Q: What is the target, and where does the binder sit?

A: The target is a topology modulation protein. The site is a mostly helical, largely hydrophobic surface with positively charged residues around it, met by the binder's first and fourth helices. All structures and binding effects described here are computed from models rather than measured.

Q: These are the starting sequences.

Target: MDRIAIIGSAGSGKSTLALQIAKLIDLPLYHLDRLFWKPGWVETPKPEFSLIVEEVAKKKQWIIDGNYSRTIDIRLEAADLIIFLDYSKHLCVFRALKRSMLHRNKNRPDITEGCKEKFDMEFYKWIWDFPNRNRDKIVLALSKLKEKKKIFVFKHPKELKKWIEKFPGNI

Binder: QLEEVLELLFKAFDEVEDSPDPEEIREAFDKAEDELSEVTGITPEEIRKKFRRPFGSEKGFNREDLLEYLLAIMIYLFFKLR

Predicted structure:
Amino acid sequence: MDRIAIIGSAGSGKSTLALQIAKLIDLPLYHLDRLFWKPGWVETPKPEFSLIVEEVAKKKQWIIDGNYSRTIDIRLEAADLIIFLDYSKHLCVFRALKRSMLHRNKNRPDITEGCKEKFDMEFYKWIWDFPNRNRDKIVLALSKLKEKKKIFVFKHPKELKKWIEKFPGNI
Amino acid sequence: QLEEVLELLFKAFDEVEDSPDPEEIREAFDKAEDELSEVTGITPEEIRKKFRRPFGSEKGFNREDLLEYLLAIMIYLFFKLR
């Protein structure tokens, strides 16, 4: 098991899971948000970002945490294991709000230094729209790969908690 | 105070997602509102002036409406307690 793709809405906890897996099997961890966002929430230009993701995905070993739909097919094809945190928009918004309310002005370990946690209603609206924007594409892409790849889809954190307790013996 | 409020709301959120029983969910809501009032001083009556409780038709409810109600209360209390 050399290449693990973790996808899911913001607020689903994919970054926390990525850190847990990286500690358990000692794979290099790449947070796409750290690659995309420069200090001050400045975006990396999309063509440049796509090249960066392609180069990371060519490596022999990785955990890649993130969605970024323009590049998702590259990662899903390269991955040995795909984990999709398919939680409700309500739960994802709740978890994102809780994080913002409790950790205001703190840096996140999964994002570029200089990008502090902030309370931003546009971000929560963006999470709320994830099912309409991205989910169907992800589900379709995964359906085409399920006979070729190890794919785990979790609908609730309780399922993930049970699964991670057995990891890596359950893959 | 904020951590207590968020924990109380998360417990209610969990009950809505996990319980098959509408009465358990209603009881969890009533308990959560009472406990929130004890922590914050904001009464269930005050909350209900802002947000209509989403216990729908007589014995039915929509889980998404309940979760949205809890999110609305969370945002409301956060700004009230700043």

How do I tell their residues apart?

A: The binder ends at position 82, so every higher number belongs to the target. Each round is built on the running best and compared with it.

Q: What does F78W do in the opening round?

A: Predicted binding is stronger, and this becomes the running best. In helix 4, F78 lies against the target's M101 and F119. The larger tryptophan keeps both and reaches R104, with a backbone hydrogen bond there too, which probably explains the gain.

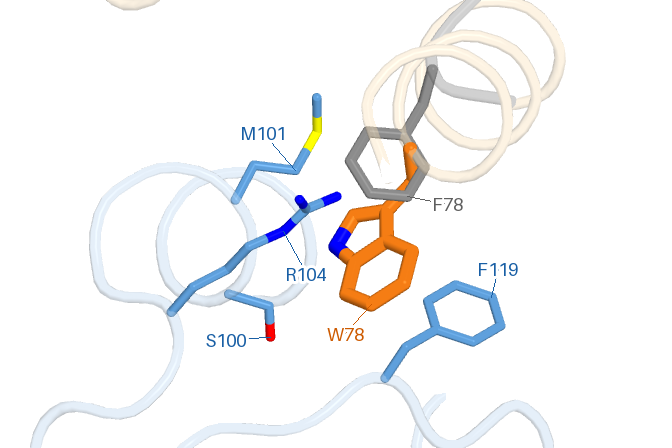
F78W beside S100, M101, R104 and F119, with the old side chain gray, the new one orange and target residues blue. Only one of the repeated predictions is pictured each time, with dashes for its possible hydrogen bonds; the description keeps to bonds found in a majority of the models.

Q: And E7M?

A: Predicted binding is essentially unchanged, so E7 stays. This helix 1 residue trades a salt bridge with K98 for hydrophobic contact with M101 and L102. The pose shifts, and gains and losses seem to cancel.

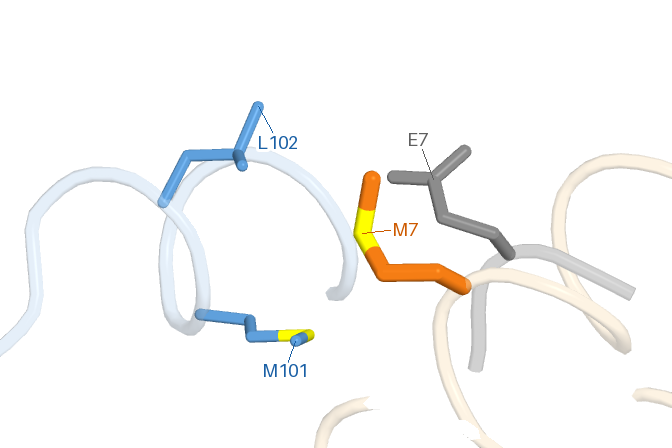
E7M near M101 and L102, with the old binder overlaid on the new pose.

Q: What about W78M?

A: Predicted affinity is far lower, with no reliable pose. This design may depend on the broad ring spanning M101, R104 and F119, which a slender methionine would cover less fully.

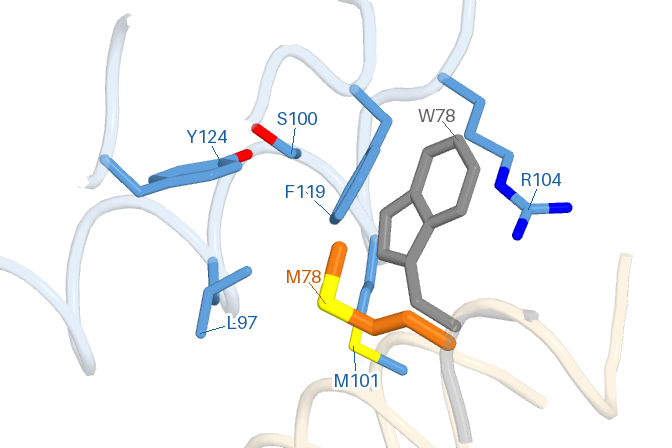
W78M overlaid on the earlier pose, near M101, R104 and F119.

Q: How does T40S+L77V+R82Q fare?

A: Predicted binding is weaker, and the binder's placement is uncertain. T40, in helix 2, has no consistent target contact, while L77 in helix 4 touches M101 and the terminal R82 touches R104. The loss cannot be assigned to one substitution.

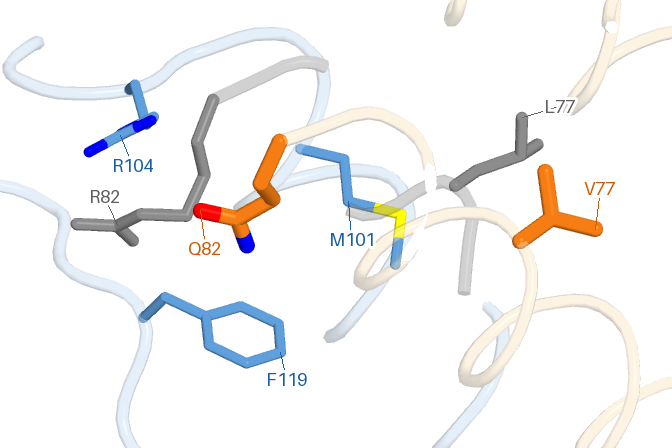
R82Q and L77V with M101, R104 and F119.

Q: What happens with L6I+I75V+L77S?

A: The combination is predicted to be strongly deleterious, leaving no dependable pose. L6 in helix 1 rests on K98, M101 and L102, while in helix 4 I75 meets L97 and L77 meets M101. Reshaping or shrinking them together plausibly loosens the hydrophobic fit.

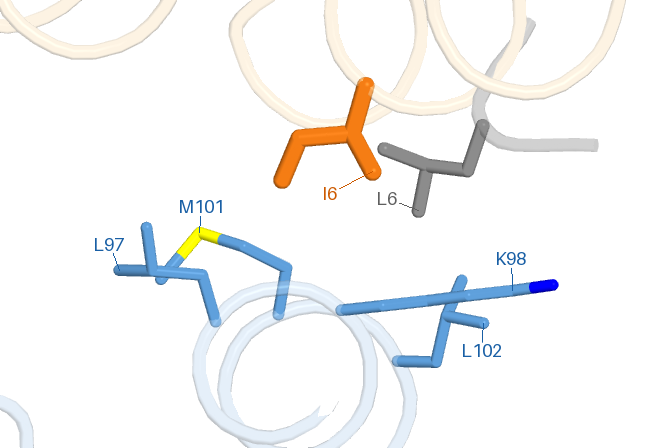
L6I with L97, K98, M101 and L102.

Q: And D18R+I75M+F79I?

A: These are predicted to be neutral together and are not kept. In helix 1, R18 replaces a salt bridge to K158 with a like charge nearby. In helix 4, M75 keeps L97 and adds M121, while I79 loses F119. The longer methionine may offset the losses.

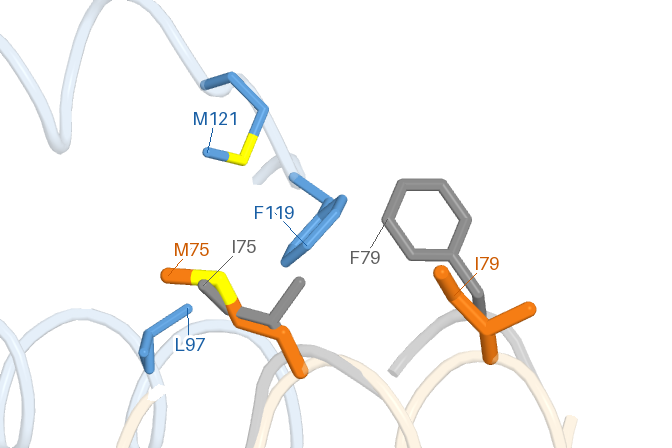
I75M and F79I with L97, F119 and M121.

Q: What does R82G do?

A: Predicted affinity is about the same, and R82 remains. Glycine only grazes R104, where arginine rested against it, so that contact between like-charged residues seems to contribute little.

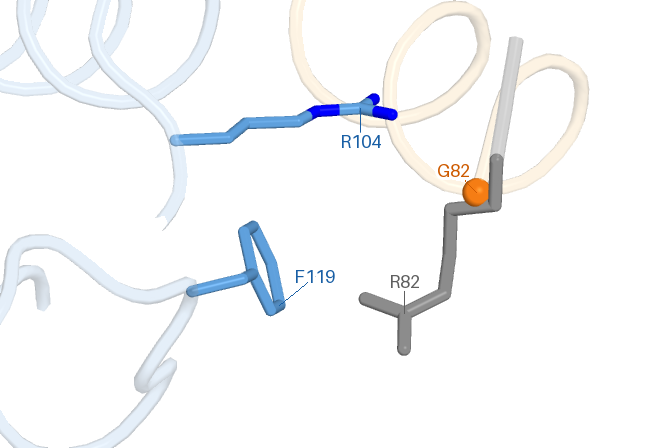
R82G beside R104 and F119.

Q: What about M74W?

A: Predicted binding is greatly reduced, and no convincing pose emerges. M74 sits in helix 4 against F94, L97 and K98, at the heart of the site. A rigid, bulky ring probably cannot fit there.

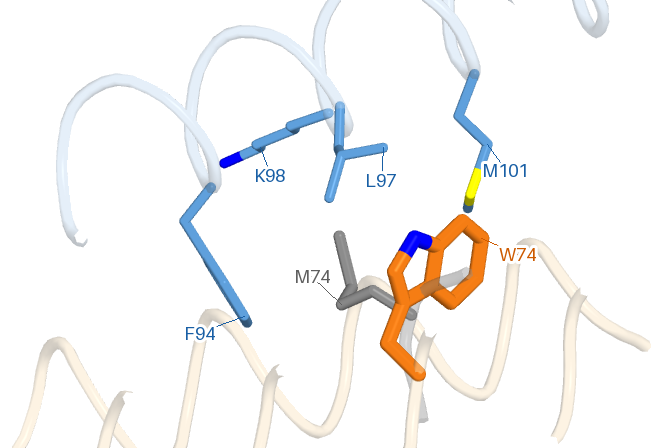
M74W among F94, L97, K98 and M101.

Q: And D14K?

A: Predicted affinity is much lower, without a trustworthy pose. D14, in helix 1, only brushes H156, so its contacts do not explain this. Reversing its charge near the target's positive residues is one possible cause.

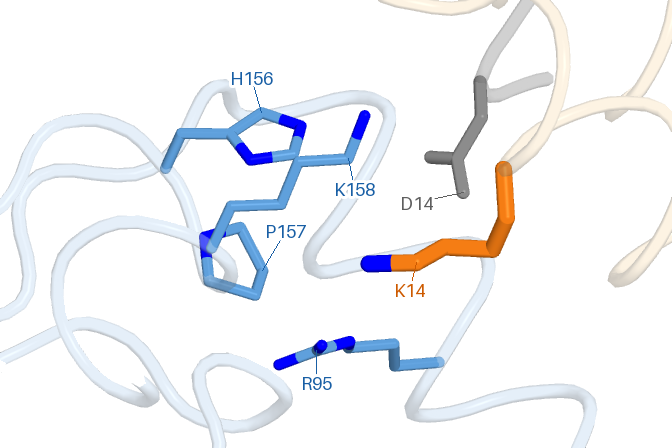
D14K near R95, H156, P157 and K158.

Q: How does L9G+F13I+E17L fare?

A: Predicted binding is far weaker, and the pose is unresolved. In helix 1, L9 touches F94, F13 covers H90, L91 and F94, and E17 hydrogen-bonds to H156. The substitutions remove hydrophobic bulk and a polar partner, and glycine may also destabilize the helix.

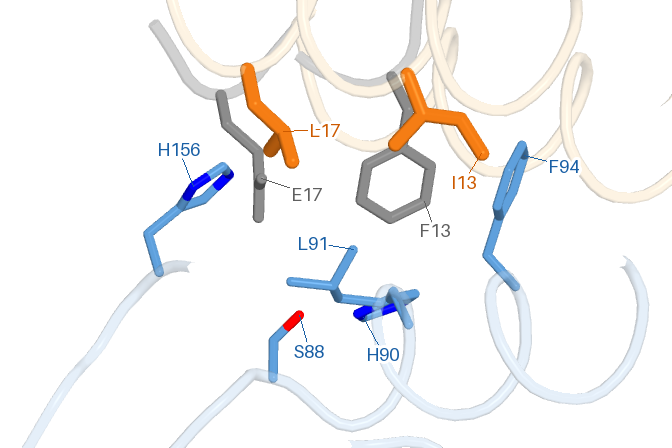
F13I and E17L overlaid on the earlier pose, near H90, L91, F94 and H156.

Q: What comes of F55V+R82Q?

A: Predicted binding is improved, making this the running best. Neither residue at loop position 55 holds a target contact, and Q82 only skims R104 and F119. Elsewhere, F10 gains K98 and E68 gains H90, while L6 and E7 lose contacts. Removing a positive charge beside R104 might help, but R82G was neutral, so the cause is unclear.

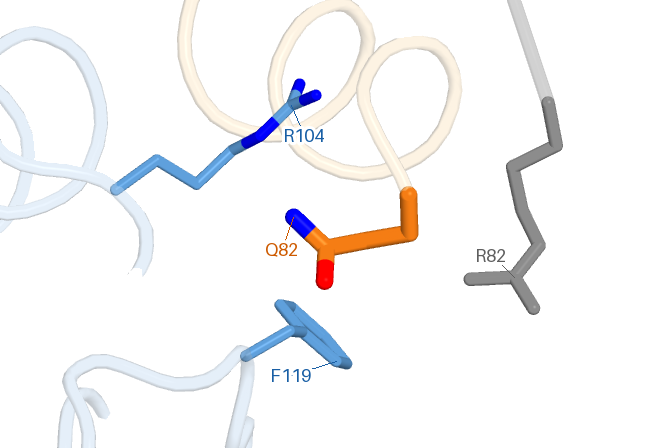
R82Q near R104 and F119, with the old binder overlaid on the new pose.

Q: And F10W+F13G?

A: Predicted affinity is lower. In helix 1, W10 reaches M101 but gives up F94, and G13 loses H90 and L91 and scarcely meets F94. The E17–H156 hydrogen bond and D18–K158 salt bridge also disappear. The phenylalanines likely help seat this helix.

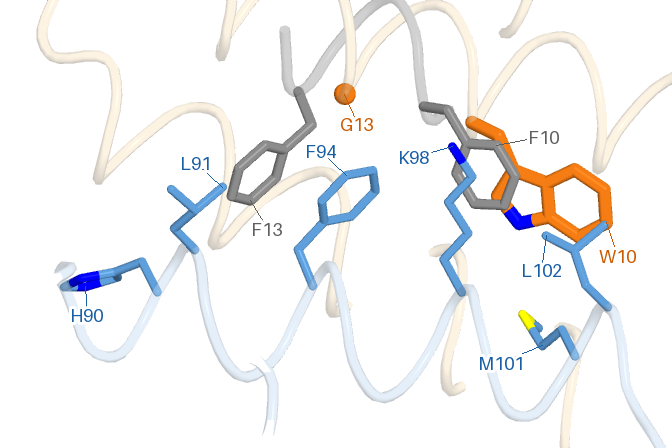
F10W and F13G with H90, L91, F94, K98, M101 and L102.

Q: What about E7M+L77V+W78M?

A: The combination is predicted to be beneficial and becomes the running best. M7 and V77 make no lasting target contact, and M78 keeps S100 and M101 but lets go of R104 and F119. Meanwhile E3, in helix 1, gains M101 and a salt bridge to R104, perhaps compensating. W78M alone was very costly earlier, so its effect evidently depends on the surrounding sequence.

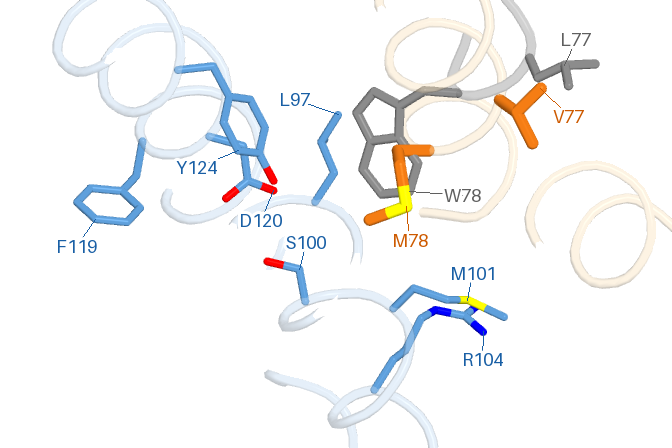
W78M and L77V near S100, M101, R104 and F119.

Q: What does M74I+F79Q+L81M do?

A: Predicted affinity is higher, and all are carried into the running best. Along helix 4, I74 retains F94 and L97, position 79 moves from M121 to F119, and M81 settles against M101, which leucine hardly reached. M78 also exchanges S100 for L97. A closer hydrophobic fit is plausible, though no substitution is isolated.

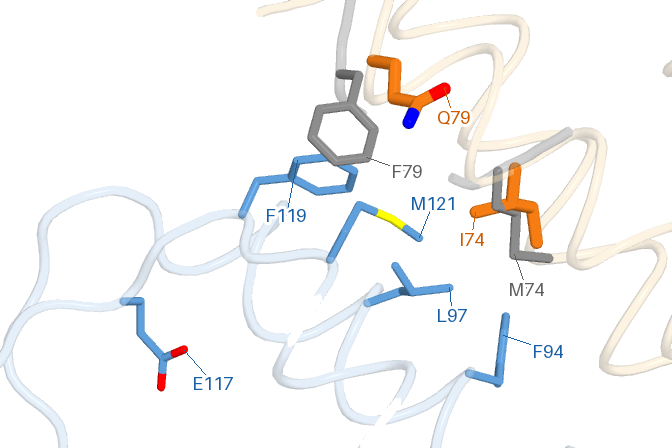
M74I and F79Q with F94, L97, F119 and M121.

Q: And L6K+F13Y?

A: Predicted binding is much weaker, with no credible pose. Lysine brings charge to where L6 meets M101, and tyrosine adds a hydroxyl to the ring lying on H90, L91 and F94. Either polar group could be costly to bury.

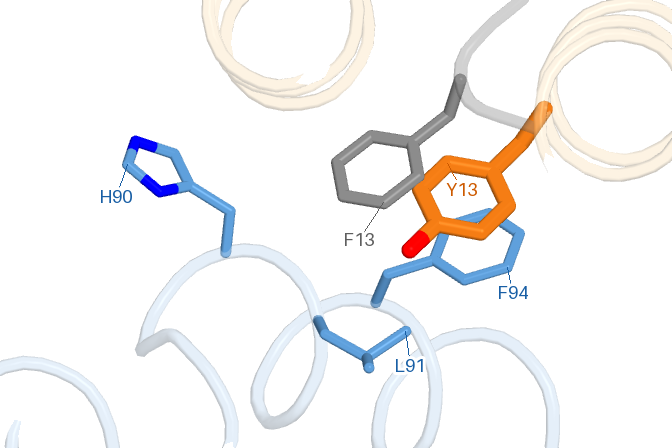
F13Y with H90, L91 and F94.

Q: How does D18Y+E64I+E68K fare?

A: Predicted binding is sharply reduced, and the pose is in doubt. D18 pairs with K158, while in helix 4 E64 touches H90 and E68 hydrogen-bonds to H90 and contacts W128. Removing these acids and adding lysine probably suits the positively charged site poorly.

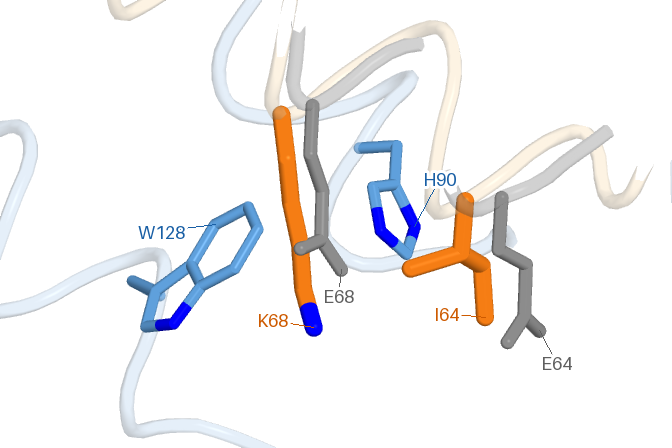
E68K and E64I overlaid on the earlier pose, beside H90 and W128.

Q: What about M7Q+E68L?

A: The pair is predicted to be deleterious. Q7 loses methionine's faint contact with M101 and L102. L68 still meets W128 but loses H90, and leucine's side chain cannot hydrogen-bond. That lost bond is the likelier cause, though it is not isolated.

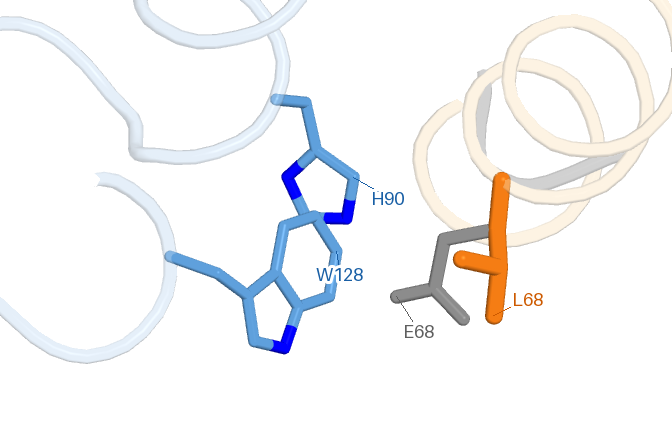
E68L with H90 and W128.

Q: And L6V+L67Y?

A: Predicted binding is effectively unchanged, so the running best stands. V6 still meets M101, and Y67 in helix 4 touches H90 as leucine did. Both positions seem to allow some variation in size.

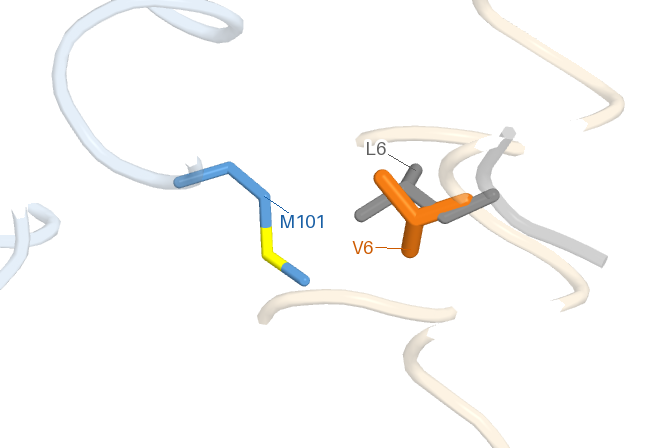
L6V beside M101.

Q: Which design is best overall?

A: The one formed by M74I+F79Q+L81M, with a confidently modelled interface and far stronger predicted binding than the start. In full, it carries E7M+F55V+M74I+L77V+F78M+F79Q+L81M+R82Q.

Its sequence: QLEEVLMLLFKAFDEVEDSPDPEEIREAFDKAEDELSEVTGITPEEIRKKFRRPVGSEKGFNREDLLEYLLAIIIYVMQKMQ

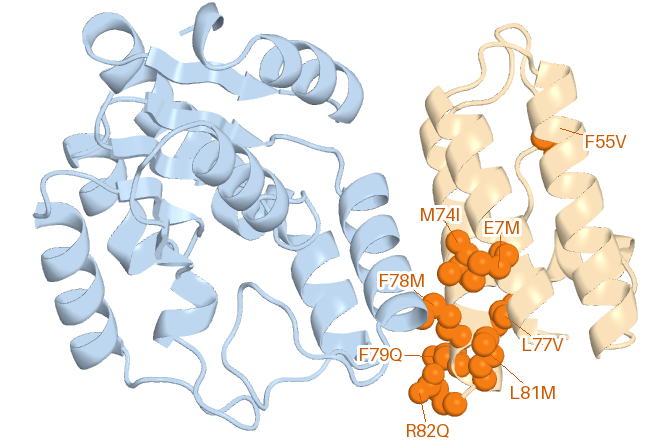
The final complex, with the target pale blue, the binder pale orange and side chains that differ from the start as orange spheres.

Q: What does this target want from a binder?

A: The predictions favor a hydrophobic center formed by both helices. In helix 1, that means phenylalanines at 10 and 13 over the target's F94 and its neighbors, and an aliphatic residue at 6 against M101. In helix 4, it means nonpolar side chains at 71, 74, 75, 78 and 81, covering F94, L97, M101, F119 and M121. Whether tryptophan or methionine suits 78 depends on the rest of the design.

Around the edge, they favor acidic residues: E68 for H90, E17 for H156 and, less strictly, D18 for K158. They disfavor tryptophan at 74 and lysine at 14. More tentatively, since these changes came in groups, they argue against shrinking F13, adding polar groups at 6 or 13, and giving up E68's hydrogen bond.